# Side-chain swaps in a minibinder against a universal stress protein

The target was a universal stress protein: MKILLAIDGSDFSKVAIHELIKMTLSSNSEIHIINVYEVPKTTDLGLHTMGGRIGNYIEEIRSNAQKLGNKIVSEAFDKIKAENKALTITTSVVSGLPKSTIYEKAEDWGADLIVVGSQGHGALSRLVLGSVSQYLTTNAKCSVLIARDRNKK

The starting binder: SPYTMKAVYNPDNGRYYFIVYYSDSDVPVYVLASPNGDDDDPEERYRRAREEAEEIVRLFASRRRR

This is the structural model for those sequences.
Amino acid sequence: MKILLAIDGSDFSKVAIHELIKMTLSSNSEIHIINVYEVPKTTDLGLHTMGGRIGNYIEEIRSNAQKLGNKIVSEAFDKIKAENKALTITTSVVSGLPKSTIYEKAEDWGADLIVVGSQGHGALSRLVLGSVSQYLTTNAKCSVLIARDRNKK
Amino acid sequence: SPYTMKAVYNPDNGRYYFIVYYSDSDVPVYVLASPNGDDDDPEERYRRAREEAEEIVRLFASRRRR
């Protein structure tokens, strides 16, 4: 079974990690942990206010997002690996639009299940989901599991 | 299994969502969206979607918490 875990370091992502650890998986199962971060486009930042320094500013944002993403996936890897030492676990940190990047990774890798934390409100009555969760549950060709805090109403 | 499910049909995208509860709690722990198959029969699409959701939920049923 191939499981794509998508995380952003939020409390919702921590819930997804904790719930994934509870799964009983065969030793031939695979987990891929992905973090996707966005970098502002130069057209979005109003280049006239930065002059010729916009490239350095964008690179600093990208570099910091990459470092944070590496920490996020490394910590998740350690937690999951500690509970499932026989599993194959891989990680990636990718710049892009989260919903489309996660969708494309699931397709290209052949994920059987996508796991995300709940970021939406009111999921009980109308399945009100965050943008990423709604996109994946609408479009993904595999199952999507949205993990929620067991104690939260 | 301590897990129970309620099926919810979304007419906007034609997918079944499964709201999963643990024990006697009325607070859901998971929301599962199983893909539609290529089958044109609506009843068969529901049965396949539910079977996949049940298979995933069974992965949690054998796990003990202390």
């Amino acid at each position: 079974m191939k499981i794509l875990l998508a995380i952003d370091g939020s409390d919702f992502s921590k819930v997804a990690i904790h719930e994934l650890i509870k799964m009983t998986l065969s030793s031939n199962s695979e987990i891929h942990i992905i973090n996707v971060y966005e970098v502002p486009k130069t057209t979005d930042l109003g280049l006239h206010t930065m002059g010729g320094r916009i490239g350095n500013y964008i690179e600093e944002i990208r570099s910091n997002a990459q470092k944070l993403g590496n920490k996020i996936v490394s910590e998740a890897f350690d937690k999951i690996k500690a509970e499932n030492k026989a599993l194959t676990i891989t990680t990636s940190v990718v710049s892009g639009l989260p919903k489309s990047t996660i969708y494309e990774k699931a397709e290209d890798w052949g994920a059987d299940l996508i796991v995300v934390g709940s970021q939406g409100h009111g999921a009980l009555s109308r399945l009100v989901l965050g943008s990423v969760s709604q996109y994946l549950t609408t479009n993904a060709k595999c199952s999507v599991l949205i993990a929620r805090d067991r104690n939260k109403k | 299994s301590p897990y129970t499910m309620k099926a919810v049909y979304n007419p906007d995208n034609g997918r079944y969502y499964f709201i999963v509860y643990y024990s006697d709690s009325d607070v859901p722990v998971y929301v599962l969206a199983s893909p539609n198959g290529d089958d044109d029969d609506p009843e068969e699409r529901y049965r396949r979607a539910r079977e996949e959701a049940e298979e995933i939920v069974r992965l949690f049923a054998s796990r003990r918490r202390r």

All structures and effects on binding here were computed rather than measured, and they may be mistaken.

Candidate 1. With P28S+V29G+A33Y+F60W, predicted binding dropped sharply. Binder V29 and A33 had paired backbones with target R148 and V144, while F60 lay against target K22, M23 and L145. The variant could not be placed reliably. Glycine may have loosened the strand, or the larger rings may not have fitted, but no single swap could be blamed.

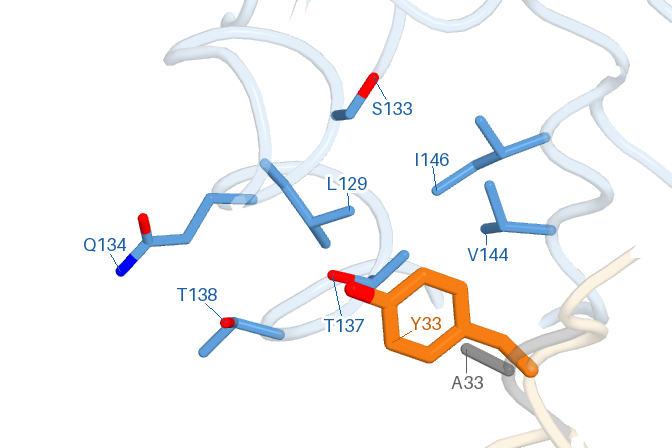
A33Y laid onto the starting pose near target T137 and V144, with the old side chain gray, the new one orange and target residues blue. Dashes in these pictures mark polar contacts in a single prediction; the description keeps to bonds found in a majority of the models.

Candidate 2. Engineering in Y17E+L32I gave the target a tighter predicted partner and set a new baseline. Binder Y17 had touched target L127 and hydrogen-bonded to T137, whereas E17 only grazed target L129 and T137. I32 kept the leucine's contact with target L145, and binder R15 gained a hydrogen bond to the target's T138 backbone. That bond may have helped, though neither swap was tested alone.

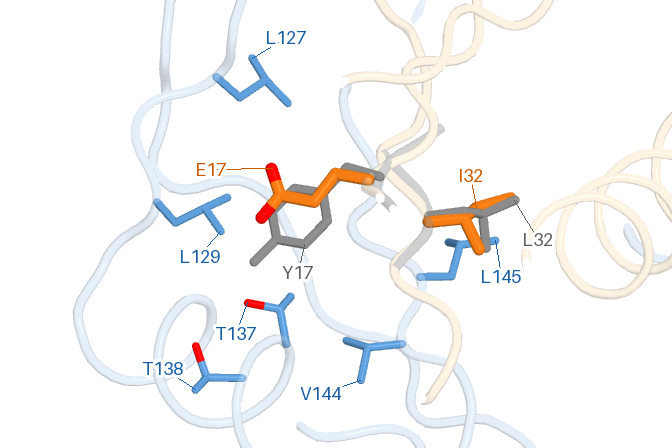
Y17E+L32I beside target L127, T137 and L145.

Candidate 3. Under I32E, the modelled interface became much weaker. I32 had rested on target L145, and with glutamate no dependable pose emerged. The likely cost was placing a charge against a hydrophobic surface.

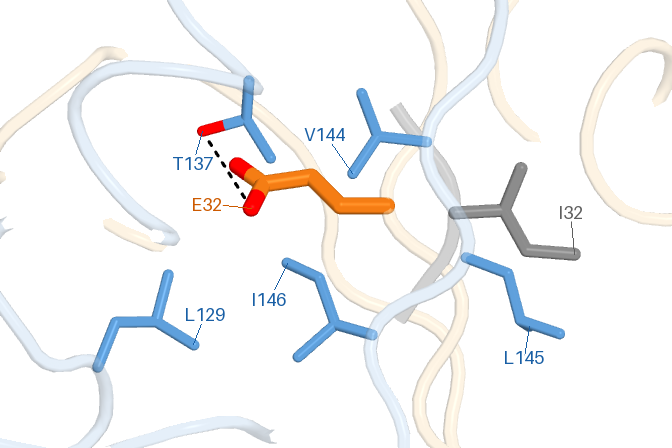
I32E near target V144, L145 and I146.

Candidate 4. Swapped into the baseline, R15A+E17R severely impaired predicted binding. Binder R15 had hydrogen-bonded to the backbone of target T137, T138 and A140, while E17 made little contact. The variant's placement was uncertain, but alanine cannot make those side-chain bonds, and an arginine two positions along apparently did not compensate.

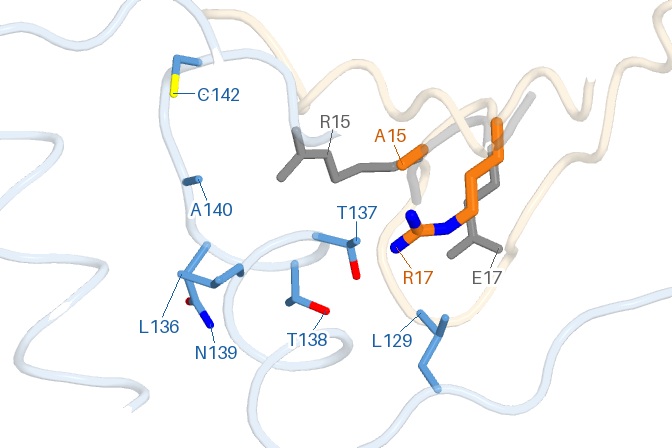
R15A+E17R overlaid on the baseline pose near target T137, T138 and A140.

Candidate 5. The computed effect of Y30Q+F60M was strongly detrimental. Binder Y30 had hydrogen-bonded to target E19 and R150 and covered L145 and A147. Q30 instead paired backbones with target I146, suggesting that the strand had slipped. M60 still reached target E19 and L145 but lost K22 and M23, so the loss of either ring could have mattered.

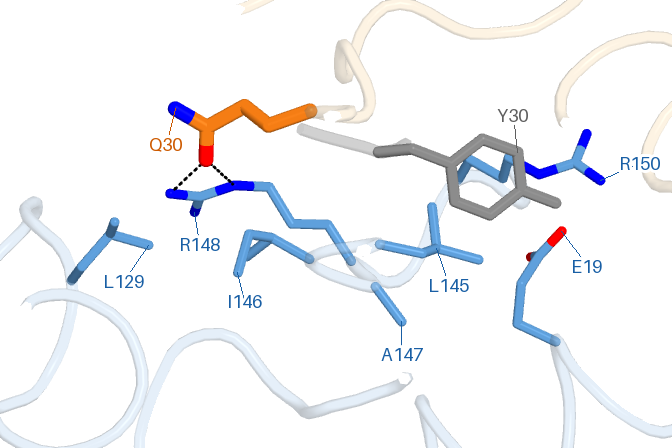
Y30Q among target E19, L145, I146 and R150.

Candidate 6. S34P rendered the binder stickier in the prediction and joined the baseline. Serine and proline alike only brushed target S143, so the contacts did not explain the gain. Proline may have stiffened the loop just beyond the binder's pairing strand.

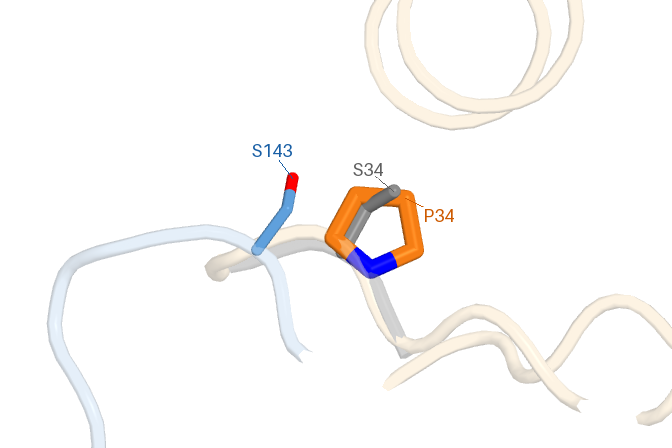
S34P next to target S143.

Candidate 7. With R15S+Y30H, modelled binding fell steeply. R15 had gripped the target backbone at T137, T138 and A140, and Y30 had bridged target E19 and R150. No trustworthy pose remained, perhaps because the shorter side chains weakened both attachments at once.

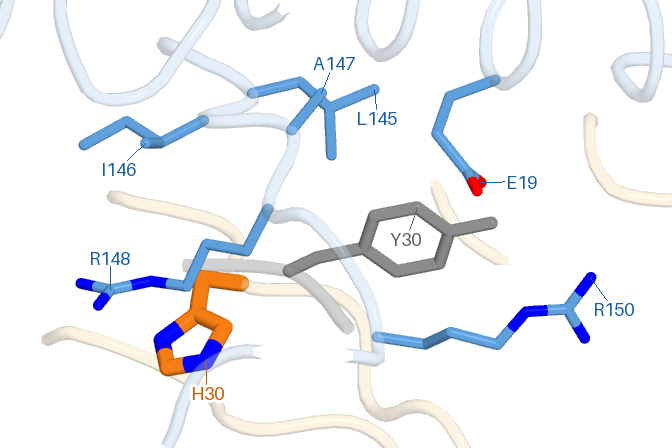
Y30H near target E19, A147 and R150.

Candidate 8. Building in Y21I+D26P+P28T+V31I made a tighter predicted partner, and all four swaps were carried forward. The pose shifted so that binder positions 28, 30 and 32 paired with target R148, I146 and V144, roles originally held by 29, 31 and 33. T28, which has the backbone NH that proline lacks, also hydrogen-bonded to target R150. Where D26 had made no lasting contact, P26 leaned on target D149 and paired backbones with R150. I31 gave up the valine's packing against target L127 and I146, and binder position 21 stayed peripheral. The new strand register plausibly accounted for the gain.

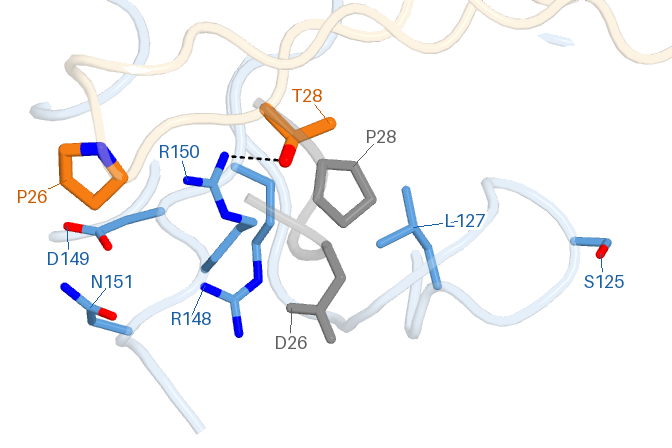
D26P+P28T alongside target R148, D149 and R150.

Candidate 9. Under P34R+R66V, the predicted interface grew far weaker. P34 had sat against target C142 and S143. R34 reached the backbone of target L136, T137 and A140, but binder N13 and R15 lost their bonds to T137 and A140, as though the new arginine were competing with them. Binder position 66 had no steady contact in either form.

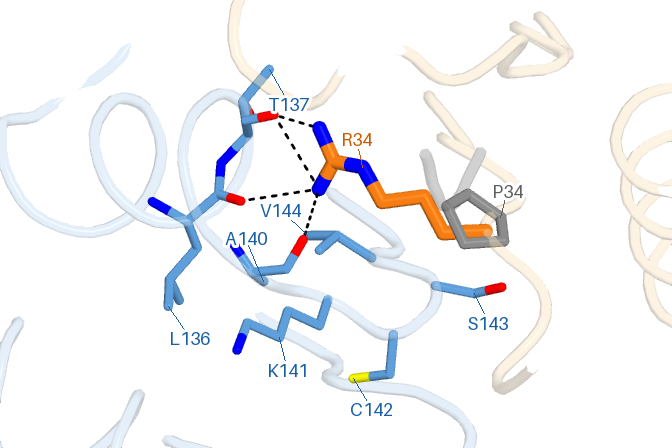
P34R beside target L136, T137, A140 and C142.

Candidate 10. Introduced alone, the reversion T28P greatly impaired computed binding. The backbone bond to target R148 and the hydrogen bond to R150 disappeared, and binder S25 and P26 also let go of target R150. Proline had been acceptable in the old register, but the new one appeared to need a hydrogen-bond donor here.

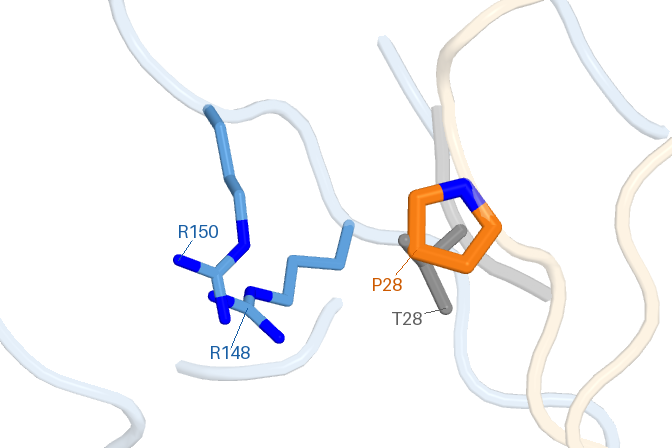
T28P with target R148 and R150.

Candidate 11. The predicted effect of I32A+A33L was very unfavorable. A32 retained the backbone bond to target V144 and the contact with T137, but no longer reached I146. L33, like the alanine before it, merely skimmed target S143. Lost hydrophobic packing at binder position 32 was the likelier cause, though it was not isolated.

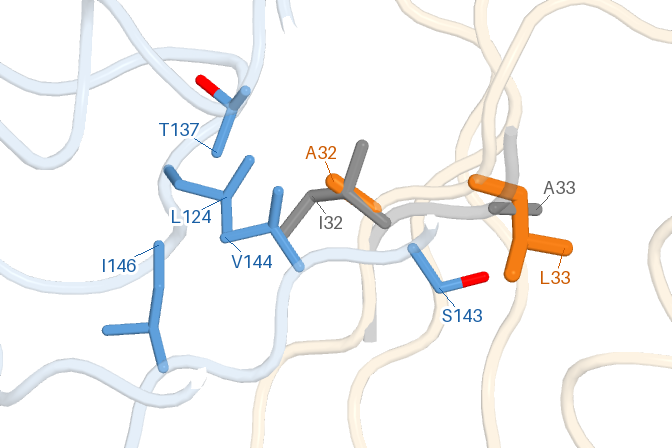
I32A+A33L near target T137, S143 and I146.

Candidate 12. S62E left the binder about as sticky in the model, and the baseline stood. The serine's hydrogen bond to target T24 gave way to glancing contact with K22 and T24, while binder E52 picked up a bond to target S143. The serine's bond seemed dispensable, or at least easily offset.

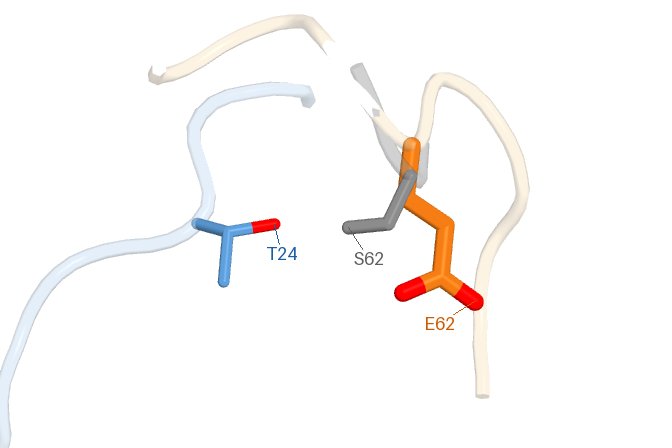
S62E beside target T24.

Candidate 13. With S25Q+Y30F+I32V+I56T, predicted binding dropped a long way. Backbone bonds at binder positions 25, 30 and 32 survived, and T56 settled against target L113. However, F30 lost the tyrosine's packing against target L127 and I146, V32 lost I146 too, and binder residues 26 to 28 shed contacts. Strand pairing apparently needed side-chain packing to support it.

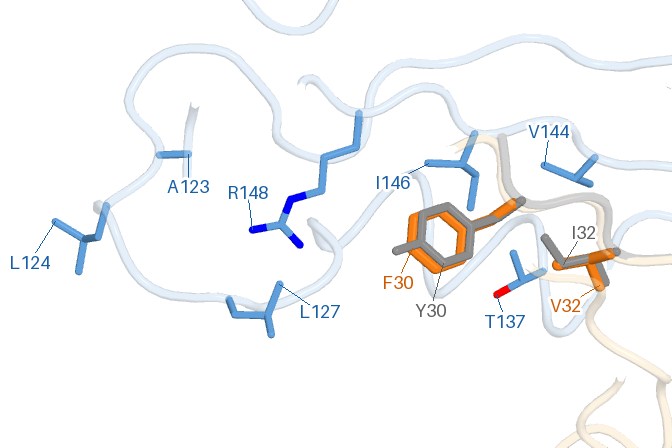
Y30F+I32V among target L127, T137, I146 and R148.

Candidate 14. Engineering in D12R gave the target an essentially unchanged partner, by prediction, and the swap was not kept. Neither side chain engaged the target steadily from this loop, which probably explains why reversing the charge mattered so little.

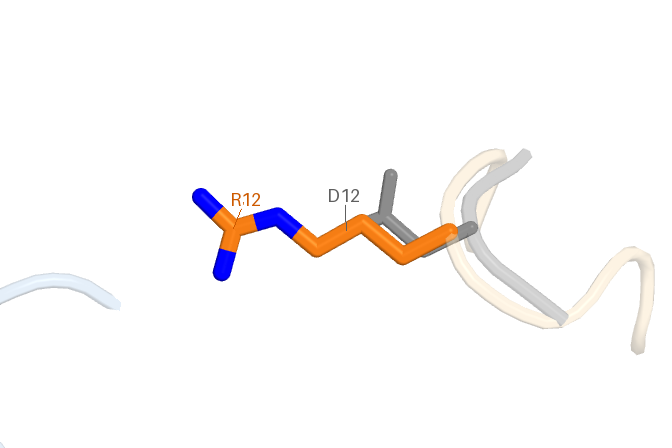
D12R, with no target residue near enough to draw.

Candidate 15. Under Y30F+I32Y+F60Y+R63I, the computed interface weakened drastically. Y30 and I32 had both packed against target I146, F60 against target K22, M23 and L145, and R63 against target K22. Crowding at binder position 32 or a buried hydroxyl at 60 could have hurt, but without a reliable pose the cause stayed open.

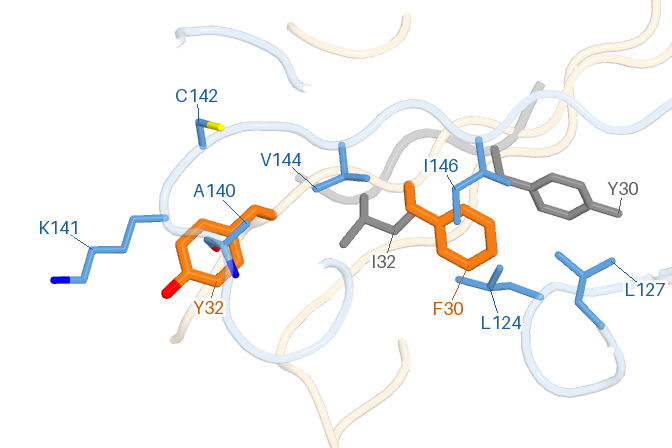
Y30F+I32Y superposed on the baseline pose near target L127, V144 and I146.

Candidate 16. The modelled effect of N13D+R63P was roughly neutral, and the baseline was retained. N13 had bonded to the target's T137 backbone and rested on T138, whereas D13 hardly met either. P63 lost the arginine's contact with target K22. These outlying contacts seemed to matter little, although a new bond from binder E52 to target S143 may have compensated.

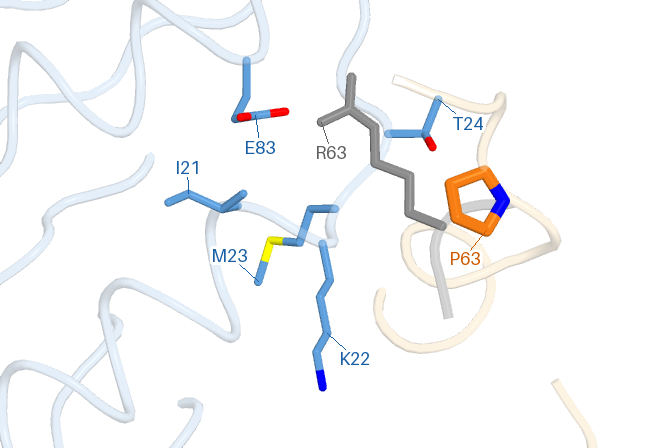
R63P near target K22, M23 and T24.

The best design was candidate 8, carrying Y17E+Y21I+D26P+P28T+V31I+L32I+S34P. It had a confidently modelled interface and was predicted to bind far better than the starting binder.

Its sequence: SPYTMKAVYNPDNGRYEFIVIYSDSPVTVYIIAPPNGDDDDPEERYRRAREEAEEIVRLFASRRRR

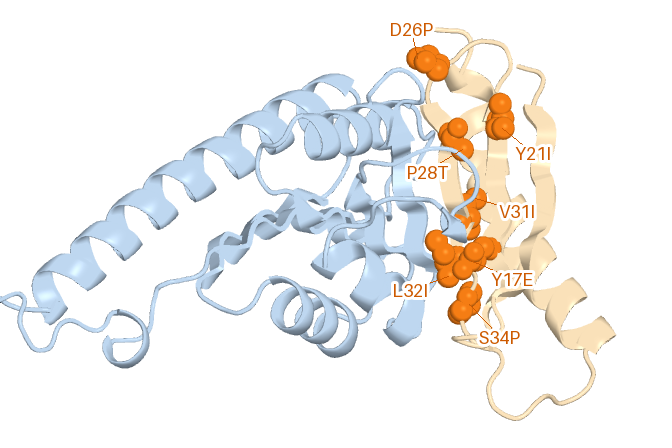
The final complex, with the target pale blue, the binder pale orange and side chains that differ from the start as orange spheres.

The predictions favored a binder strand paired with target V144 to R150 through binder positions 26, 28, 30 and 32. Position 28 did better with threonine than with proline, probably for its hydrogen bonds. Y30 and I32 supplied an aromatic ring and a branched hydrophobic side chain over target I146. Every candidate that replaced either fared much worse, although only I32E was tested alone, and in the earlier register.

Around that strand, the models favored proline at binder position 34, and the best design kept R15 reaching the backbone of target A140 and C142, with hydrophobic L59 and F60 around target M23. Binder positions 12, 13, 62 and 63 tolerated the swaps tried in candidates 12, 14 and 16. The clearest things to avoid were a negative charge at 32 and a return to proline at 28. Combined swaps also argued against shrinking or enlarging I32, shortening R15, replacing F60, or putting a competing arginine at 34.